# Shaping a minibinder against a glyoxalase-family enzyme

A tryptophan sits on a strand of the target, flanked by an arginine and a glutamine, with a helix on one side of it and a phenylalanine-bearing strand nearby. The target is a catechol 2,3-dioxygenase-like lactoylglutathione lyase family enzyme from Chitinibacteraceae, and the design facing it is a 93-residue minibinder. All structures and outcomes here are computed, and none has been measured.

Target sequence: MTWTFDHVSLNASGQQEIARFFGDVLGWQPGYRPDFGFDGQWLYNGEQAAVHLLARPGTTPHVTFAHLAFRTDEAAEAVIERVRDSGYRWQAGRHPDKPAAQIFVELPGGVVLELEAPLTTPTGSPNEPTK

Starting design: MKVRLFPFTREQRKRLLELVEFAESLGFTVEEDGILKLRYREGPPVAYAPSLDGSSLFGIFLNSLAVNPRDESVPEEVVEKLEEAAEELFSSR

The predicted pose of the binder on its target:
Amino acid sequence: MTWTFDHVSLNASGQQEIARFFGDVLGWQPGYRPDFGFDGQWLYNGEQAAVHLLARPGTTPHVTFAHLAFRTDEAAEAVIERVRDSGYRWQAGRHPDKPAAQIFVELPGGVVLELEAPLTTPTGSPNEPTK
Amino acid sequence: MKVRLFPFTREQRKRLLELVEFAESLGFTVEEDGILKLRYREGPPVAYAPSLDGSSLFGIFLNSLAVNPRDESVPEEVVEKLEEAAEELFSSR
Repeated sequence: MTWTFDHVSLNASGQQEIARFFGDVLGWQPGYRPDFGFDGQWLYNGEQAAVHLLARPGTTPHVTFAHLAFRTDEAAEAVIERVRDSGYRWQAGRHPDKPAAQIFVELPGGVVLELEAPLTTPTGSPNEPTK
Repeated sequence: MKVRLFPFTREQRKRLLELVEFAESLGFTVEEDGILKLRYREGPPVAYAPSLDGSSLFGIFLNSLAVNPRDESVPEEVVEKLEEAAEELFSSR
């Protein structure tokens, strides 16, 4: 199994101006973005959403690095076990659009990685309508 | 033991405190350092979730509880009770 670079996430206030820069200079335009429950934009290099903007409050443009993201076809359950065994701080959640886990881990010094891997078996109860 | 993920909605996030209180009744203790961890007795962390105070080490809200015990660190029955409580609290009603 191999790992593929998926995207860079950036924290951005005044994000329309930031997105315009990527559009004007790199040709990367906003496109489809799943509903994560918070605001943001995905900027596309062709079919790849290469940059994810995480919206921060304010109209003044300001950008900071958030995290790097990689994906694999290896089962998420195995990846999570190895992340737990690393001893670093971590969390995992279920991807909103697909049967995959999003796994966040902090490296020494504060760099955050996002690891995406497919879930091979159901975990927990699926979301069901409220009554 | 196999890892389990229990996603919850933004509205269900408030129920995480109920889960923690139940977990404490089973013998877990809570530890927070930018994320929430549940330990059983003197063992390594068994479960991981967003901090109760609304802070986030990762700069985003991951609305999910992960239960991922190391082998032999906690009785299987205790893990099962924690997982059953998570299913009940975080499933849709």

That tryptophan is the target's Trp90. Each round makes one swap in the binder and compares the result with the parent, the best design up to that point.

## Leu57Pro

What happens when the binder's loop residue Leu57 becomes proline? The design scores above the parent, and Pro57 is carried forward. Leucine only grazes the target's Arg89, whereas proline rests against it, although the binder's Arg10 loses its packing against target Gly37. Proline restricts the backbone, so it may hold this loop in a shape that suits the site.

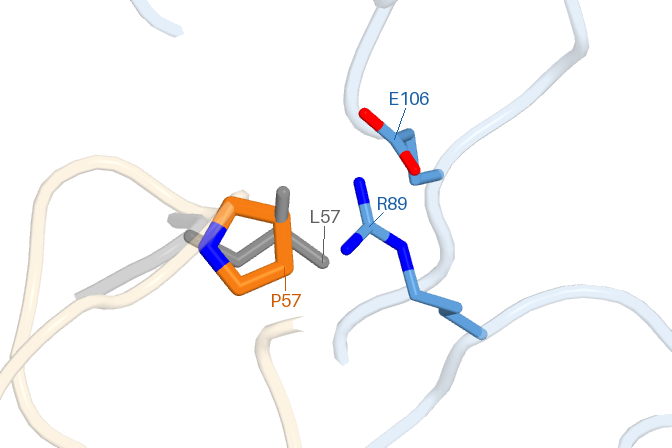
Leu57Pro beside the target's Arg89 and Glu106, with the old side chain gray, the new one orange and target residues blue. The close-ups each come from a single predicted structure, whose polar contacts are dashed; the description keeps to bonds found in a majority of the models.

## Phe8Trp

How does a larger aromatic ring fare at binder position 8? It scores far below the parent, and no reliable bound arrangement is predicted. Phe8, in a loop, only brushes the target's Asn127, so the contacts do not explain the drop. Tryptophan may disturb the binder's own packing.

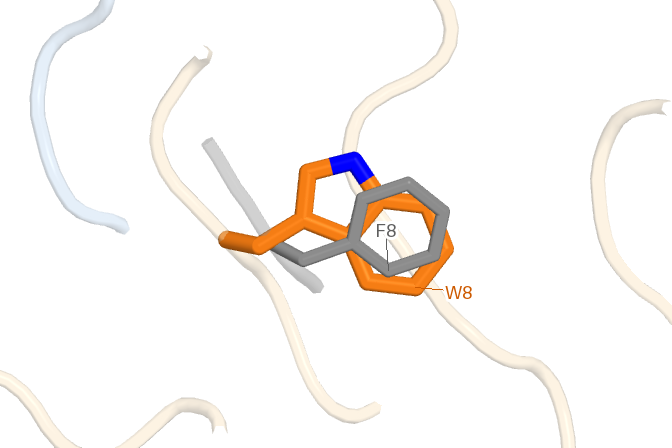
Phe8Trp, with no target residue near enough to be drawn.

## Ile35Lys

Can lysine stand in for the binder's Ile35? This swap falls far below the parent, and the model cannot place the binder with confidence. The loop isoleucine lies against the target's Arg89 and Gln91. Lysine probably fills that space poorly, and it would bring a positive charge close to the arginine.

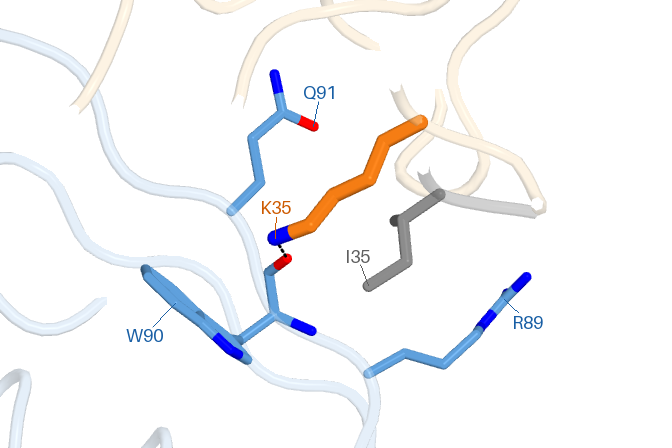
Ile35Lys with the target's Arg89, Trp90 and Gln91.

## Asn68Val

What does valine do in place of the binder's loop residue Asn68? It scores above the parent and is kept. Asparagine touches the target's Arg84 and hydrogen-bonds to it through both side chain and backbone. Valine gives up the side-chain bond, keeps the rest, and adds contact with target Ile80 and Trp90, while binder Leu62 leaves target Gly93. Covering this nonpolar patch between helix and strand appears to be worth more than the lost bond.

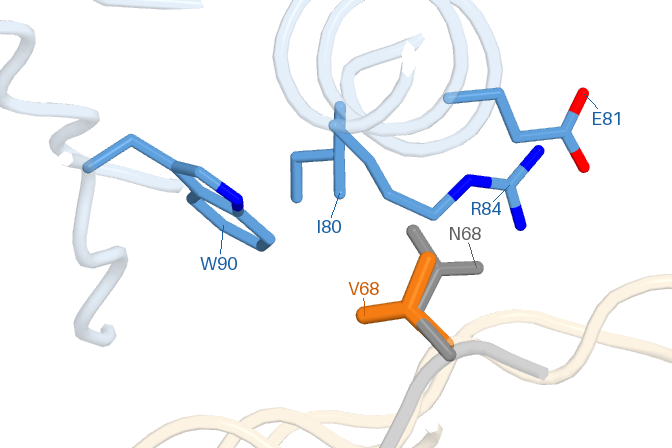
Asn68Val among the target's Ile80, Glu81, Arg84 and Trp90.

## Arg70Lys

Does it matter which positive residue occupies binder position 70? Lysine scores about level with the parent, so Arg70 stays. From this loop, both side chains touch the target's Arg84 and form a salt bridge with its Asp85. Lysine avoids the close approach of like charges between the two arginines, but that brings no evident gain.

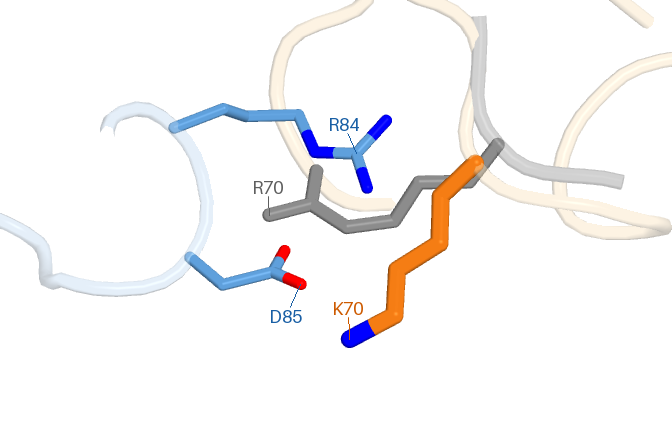
Arg70Lys next to the target's Arg84 and Asp85.

## Asp33Glu

What follows from lengthening the binder's Asp33 by one carbon? The design scores below the parent. Aspartate and glutamate make the same backbone hydrogen bond from this loop to the target's Arg89, so the contacts offer no explanation. The shorter side chain may suit the loop's own shape better.

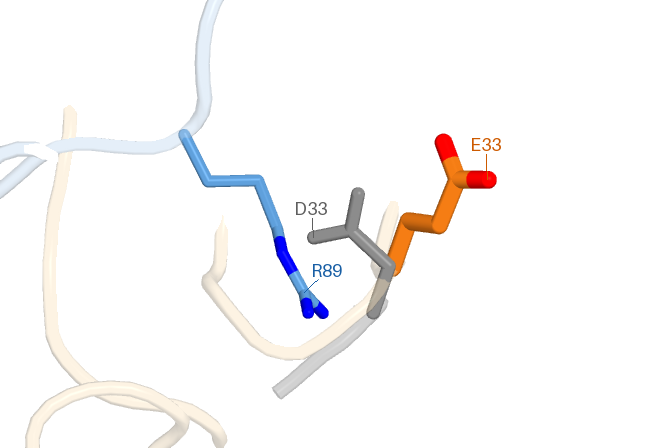
Asp33Glu and the target's Arg89.

## Ser64Gln

How does glutamine compare with the binder's strand residue Ser64? It comes in below the parent. Serine skims the target from Gln91 to Arg94, while glutamine presses against Gly93 and Arg94 and hydrogen-bonds to the latter's backbone. The binder's Met1 and Leu5 also gain contacts, but its Ile60 loses target Phe38 and Phe104, and its Leu62 loses target Ala92. The longer side chain may shift the binder at the expense of more valuable nonpolar packing.

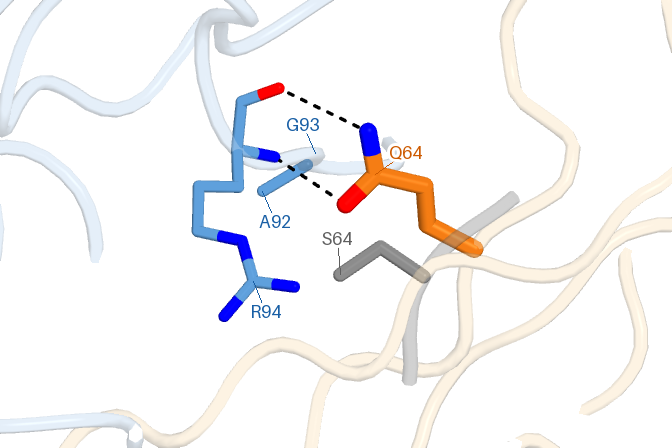
Ser64Gln alongside the target's Ala92, Gly93 and Arg94.

## Leu5Gln

What if the binder's Leu5, on its first strand, turns polar? Glutamine scores far below the parent and leaves the binding pose uncertain. Leucine nestles against the target's Ala101 and Leu119. Neither side chain can hydrogen-bond with an amide, which likely makes this a costly place to bury one.

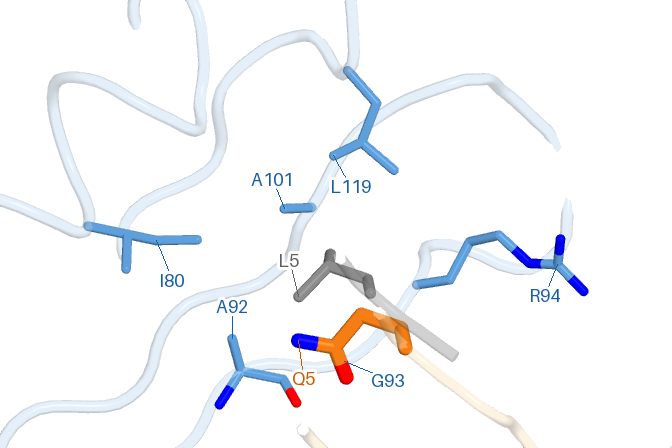
Leu5Gln with nearby target residues, including Ala101 and Leu119.

## Phe58Ile

Can another hydrophobic residue replace the binder's Phe58? Isoleucine lands far below the parent. The phenyl ring reaches from its loop to the target's Arg89, Trp90, Gln91, Phe104, Val105 and Val112, and isoleucine retains only Val112. Binder Pro50 also comes away from target Gln91. Hydrophobicity alone seems insufficient without the ring's reach and flat shape.

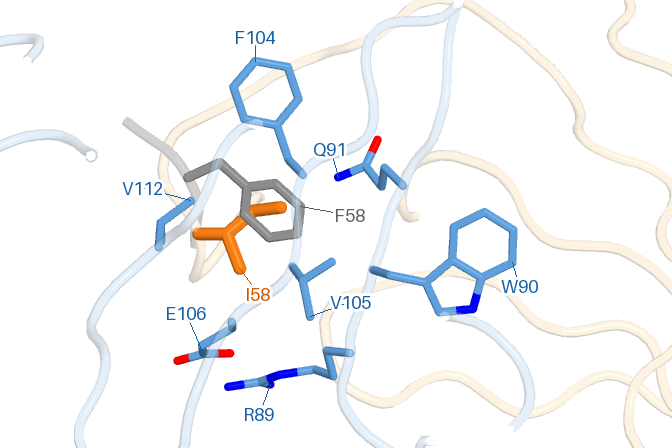
Phe58Ile among target residues including Trp90, Phe104, Val105 and Val112.

## Leu62Pro

What does proline do at the binder's loop position 62? It scores roughly even with the parent, and Leu62 remains. Both residues contact the target's Gln91 and Phe104, but proline loses the contact with Ala92 and the backbone hydrogen bond to Gln91. Either those matter little, or a stiffer loop makes up for them.

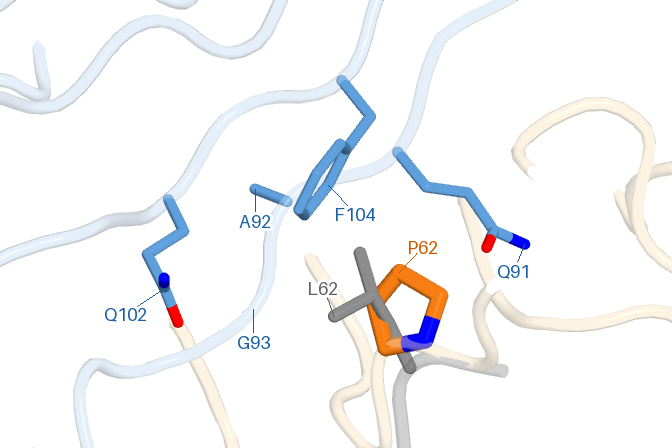
Leu62Pro near the target's Gln91, Ala92 and Phe104.

## Val68Trp

How does a much larger side chain do at binder position 68? Tryptophan scores below the parent. Like valine, it touches the target's Ile80, Arg84 and Trp90, and it adds a hydrogen bond to Glu81. However, its backbone bond to Arg84 is gone, and binder Arg70 loses both its contact with Arg84 and its salt bridge to Asp85. Despite gains at binder Pro45 and Phe58, the bulky ring seems to displace this loop from the target's helix.

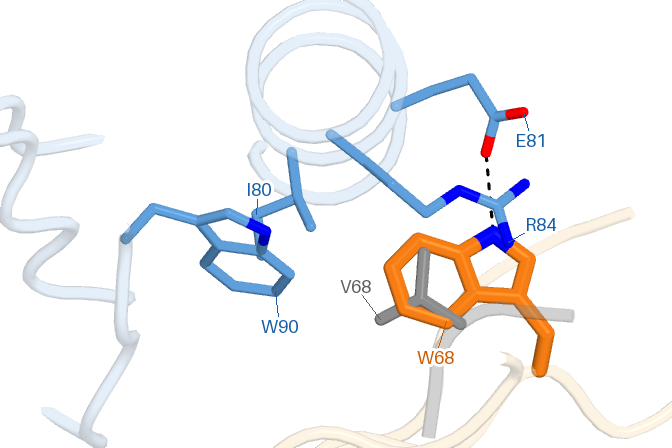
Val68Trp with the target's Ile80, Glu81, Arg84 and Trp90.

## Pro57Glu

What comes of putting glutamate at binder position 57? The design drops far below the parent. Proline sits against the target's Arg89, whereas glutamate merely grazes Arg89 and Glu106 and forms no salt bridge. Binder Ile35 loses Arg89 too, though Phe58 gains Glu106. A looser loop and an acid near Glu106 could both contribute.

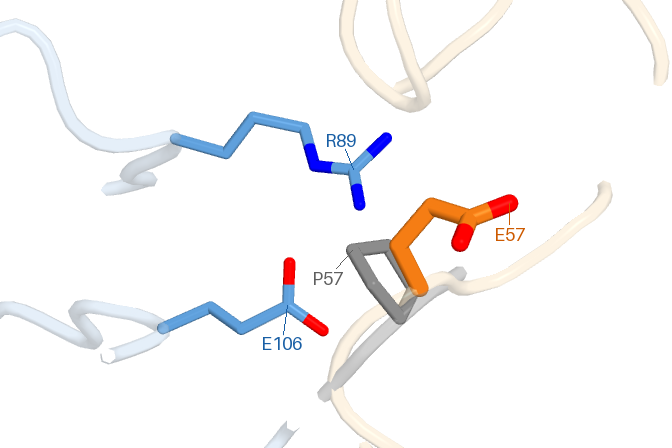
Pro57Glu by the target's Arg89 and Glu106.

## Tyr48Glu

Can glutamate take over from the binder's strand residue Tyr48? It scores below the parent. Tyrosine spans the target's Arg84 and Trp90. Glutamate keeps Trp90 and reaches Gln91 but loses Arg84, and binder Pro50 slips off Gln91. A broad ring probably covers the tryptophan and the arginine's long side chain better than an acid can.

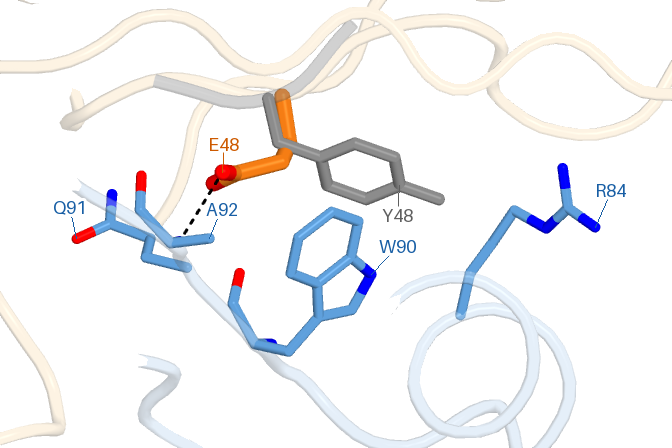
Tyr48Glu facing the target's Arg84, Trp90, Gln91 and Ala92.

## Leu5Trp

What about a large aromatic residue at binder position 5? Tryptophan scores far below the parent. It keeps leucine's contacts with the target's Ala101 and Leu119 and adds Ile80, Ala92, Gly93 and Arg94, while binder Val68 loses Ile80. More contact need not mean a better fit, and the ring may be wedging the surfaces apart. Together with the glutamine result, this suggests that both size and polarity matter here.

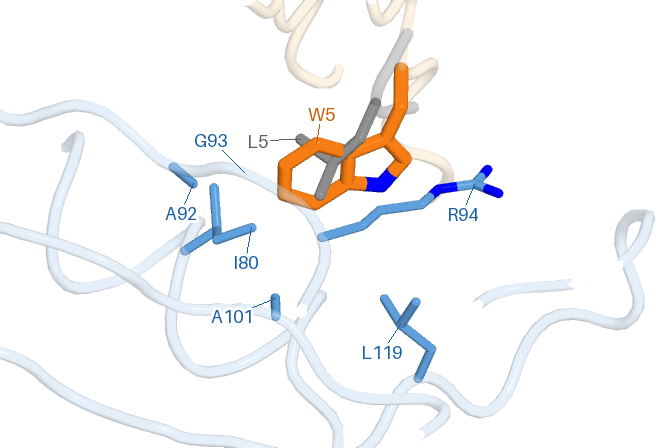
Leu5Trp amid the target's Ile80, Ala92, Gly93, Arg94, Ala101 and Leu119.

## Phe58Ala

What happens when the binder's Phe58 is trimmed to a methyl group? The result is far below the parent. Of the ring's target partners, alanine touches only Val112. Other contacts go as well: binder Pro50 with target Gln91, Pro57 with Arg89, and Ile60 with Phe38. The ring appears to seat its neighbours as well as itself.

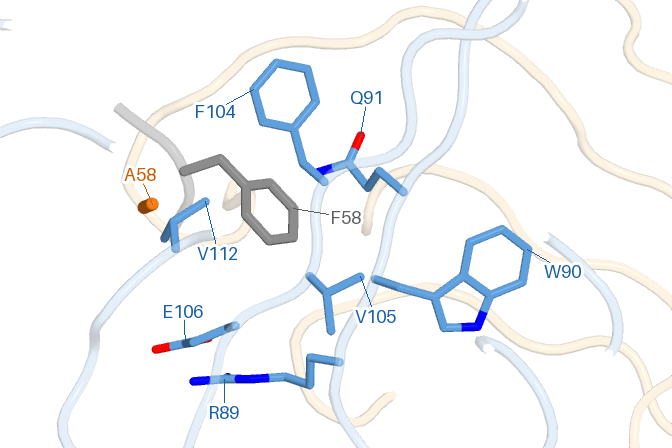
Phe58Ala with surrounding target residues, among them Trp90, Phe104 and Val112.

## Ala66Val

How does valine fare in place of the binder's strand residue Ala66? It scores above the parent, and Val66 is carried forward. Alanine touches only the target's Trp90, while valine also reaches Ile80, on the patch that binder Val68 covers. Binder Asn63 gains a hydrogen bond to the backbone of target Arg94, Phe58 trades Arg89 for Glu106, and Leu62 loses Ala92. Valine plausibly fills a small gap, and its branched side chain also suits a strand.

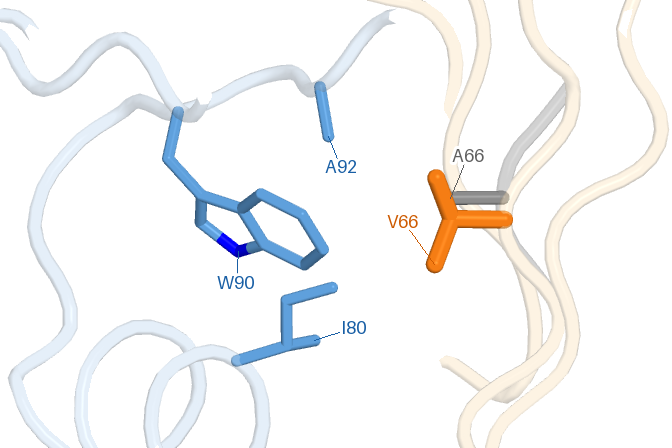
Ala66Val with the target's Ile80, Trp90 and Ala92.

## Phe58Asn

Can an amide serve at binder position 58? Asparagine scores far below the parent. The ring's packing against the target's Trp90, Gln91, Phe104, Val105, Glu106 and Val112 gives way to glancing contact with Arg56, Gln91 and Val112. Backbone hydrogen bonds from binder Ala49 to target Gln91 and from Gly59 to Arg56 disappear, as does Pro57's contact with Arg89. Asparagine is likely too small and too polar for this pocket.

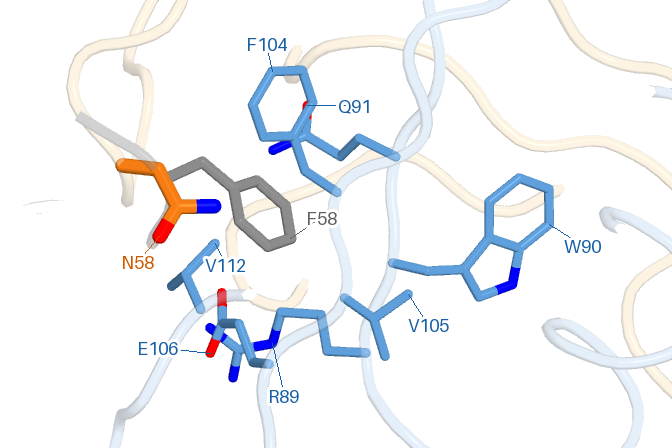
Phe58Asn near target residues including Gln91, Phe104 and Val112.

## Asp33Asn

What is the effect of removing the charge from the binder's Asp33? The design scores much the same as the parent, so aspartate stays. In this parent, Asp33 makes both a salt bridge and a backbone hydrogen bond with the target's Arg89, and asparagine keeps only the hydrogen bond. Since glutamate scored lower, length seems to matter more than charge here.

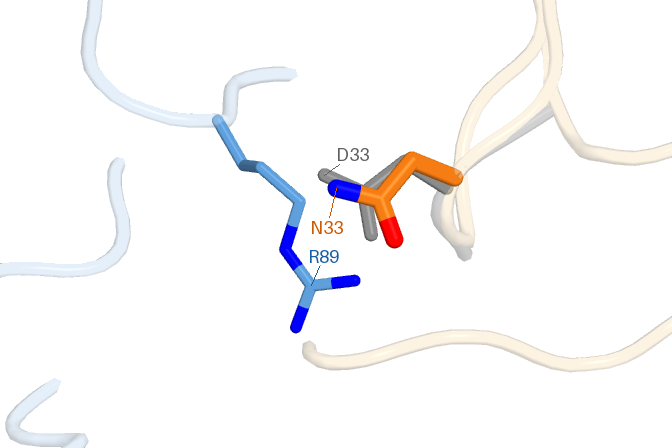
Asp33Asn beside the target's Arg89.

## Phe58Asp

How does a negative charge do at binder position 58? Aspartate scores far below the parent. It loses the ring's contacts and instead touches the target's Ala66, hydrogen-bonds to its His67 and makes a backbone bond to its Arg56. As with asparagine, binder Ala49 and Gly59 lose their backbone bonds and Pro57 leaves target Arg89. The new polar contacts apparently cannot make up for a vacated pocket.

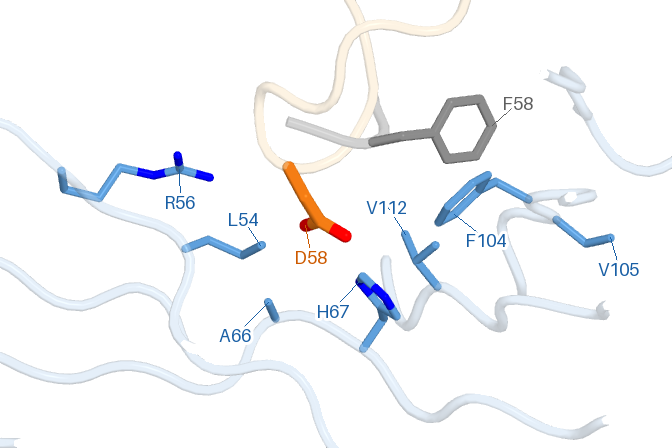
Phe58Asp with target residues including Arg56, Ala66, His67 and Phe104.

## The resulting design

The best design overall carries Leu57Pro/Ala66Val/Asn68Val. It scores far above the starting design, and its interface is predicted with confidence.

Final sequence: MKVRLFPFTREQRKRLLELVEFAESLGFTVEEDGILKLRYREGPPVAYAPSLDGSSPFGIFLNSLVVVPRDESVPEEVVEKLEEAAEELFSSR

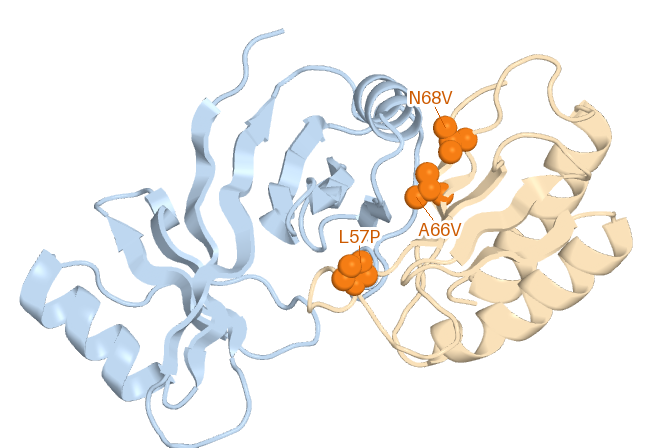
The whole final complex, with the target pale blue, the binder pale orange and the side chains that differ from the start shown as orange spheres.

## What this target wants from a binder

The predictions favor an aromatic ring at binder position 58, set among the target's Trp90, Phe104, Val105 and Val112. Every replacement tried for this phenylalanine scores far lower, though no other aromatic residue was tested. Next door, proline is preferred at position 57, against target Arg89.

On the target's Ile80 and Trp90 patch, the predictions favor compact, branched nonpolar residues, with valine at binder positions 66 and 68. They also favor keeping binder Tyr48 across target Arg84 and Trp90, Ile35 against Arg89 and Gln91, and Leu5 against Leu119. Short side chains do better at positions 33 and 64, while position 70 accepts arginine or lysine and position 62 accepts leucine or proline.

The predictions disfavor polar or charged replacements at binder positions 5, 35, 48, 57 and 58, and tryptophan at 5, 8 and 68. An added hydrogen bond or a larger footprint is not expected to strengthen binding here if it unseats the contacts around it.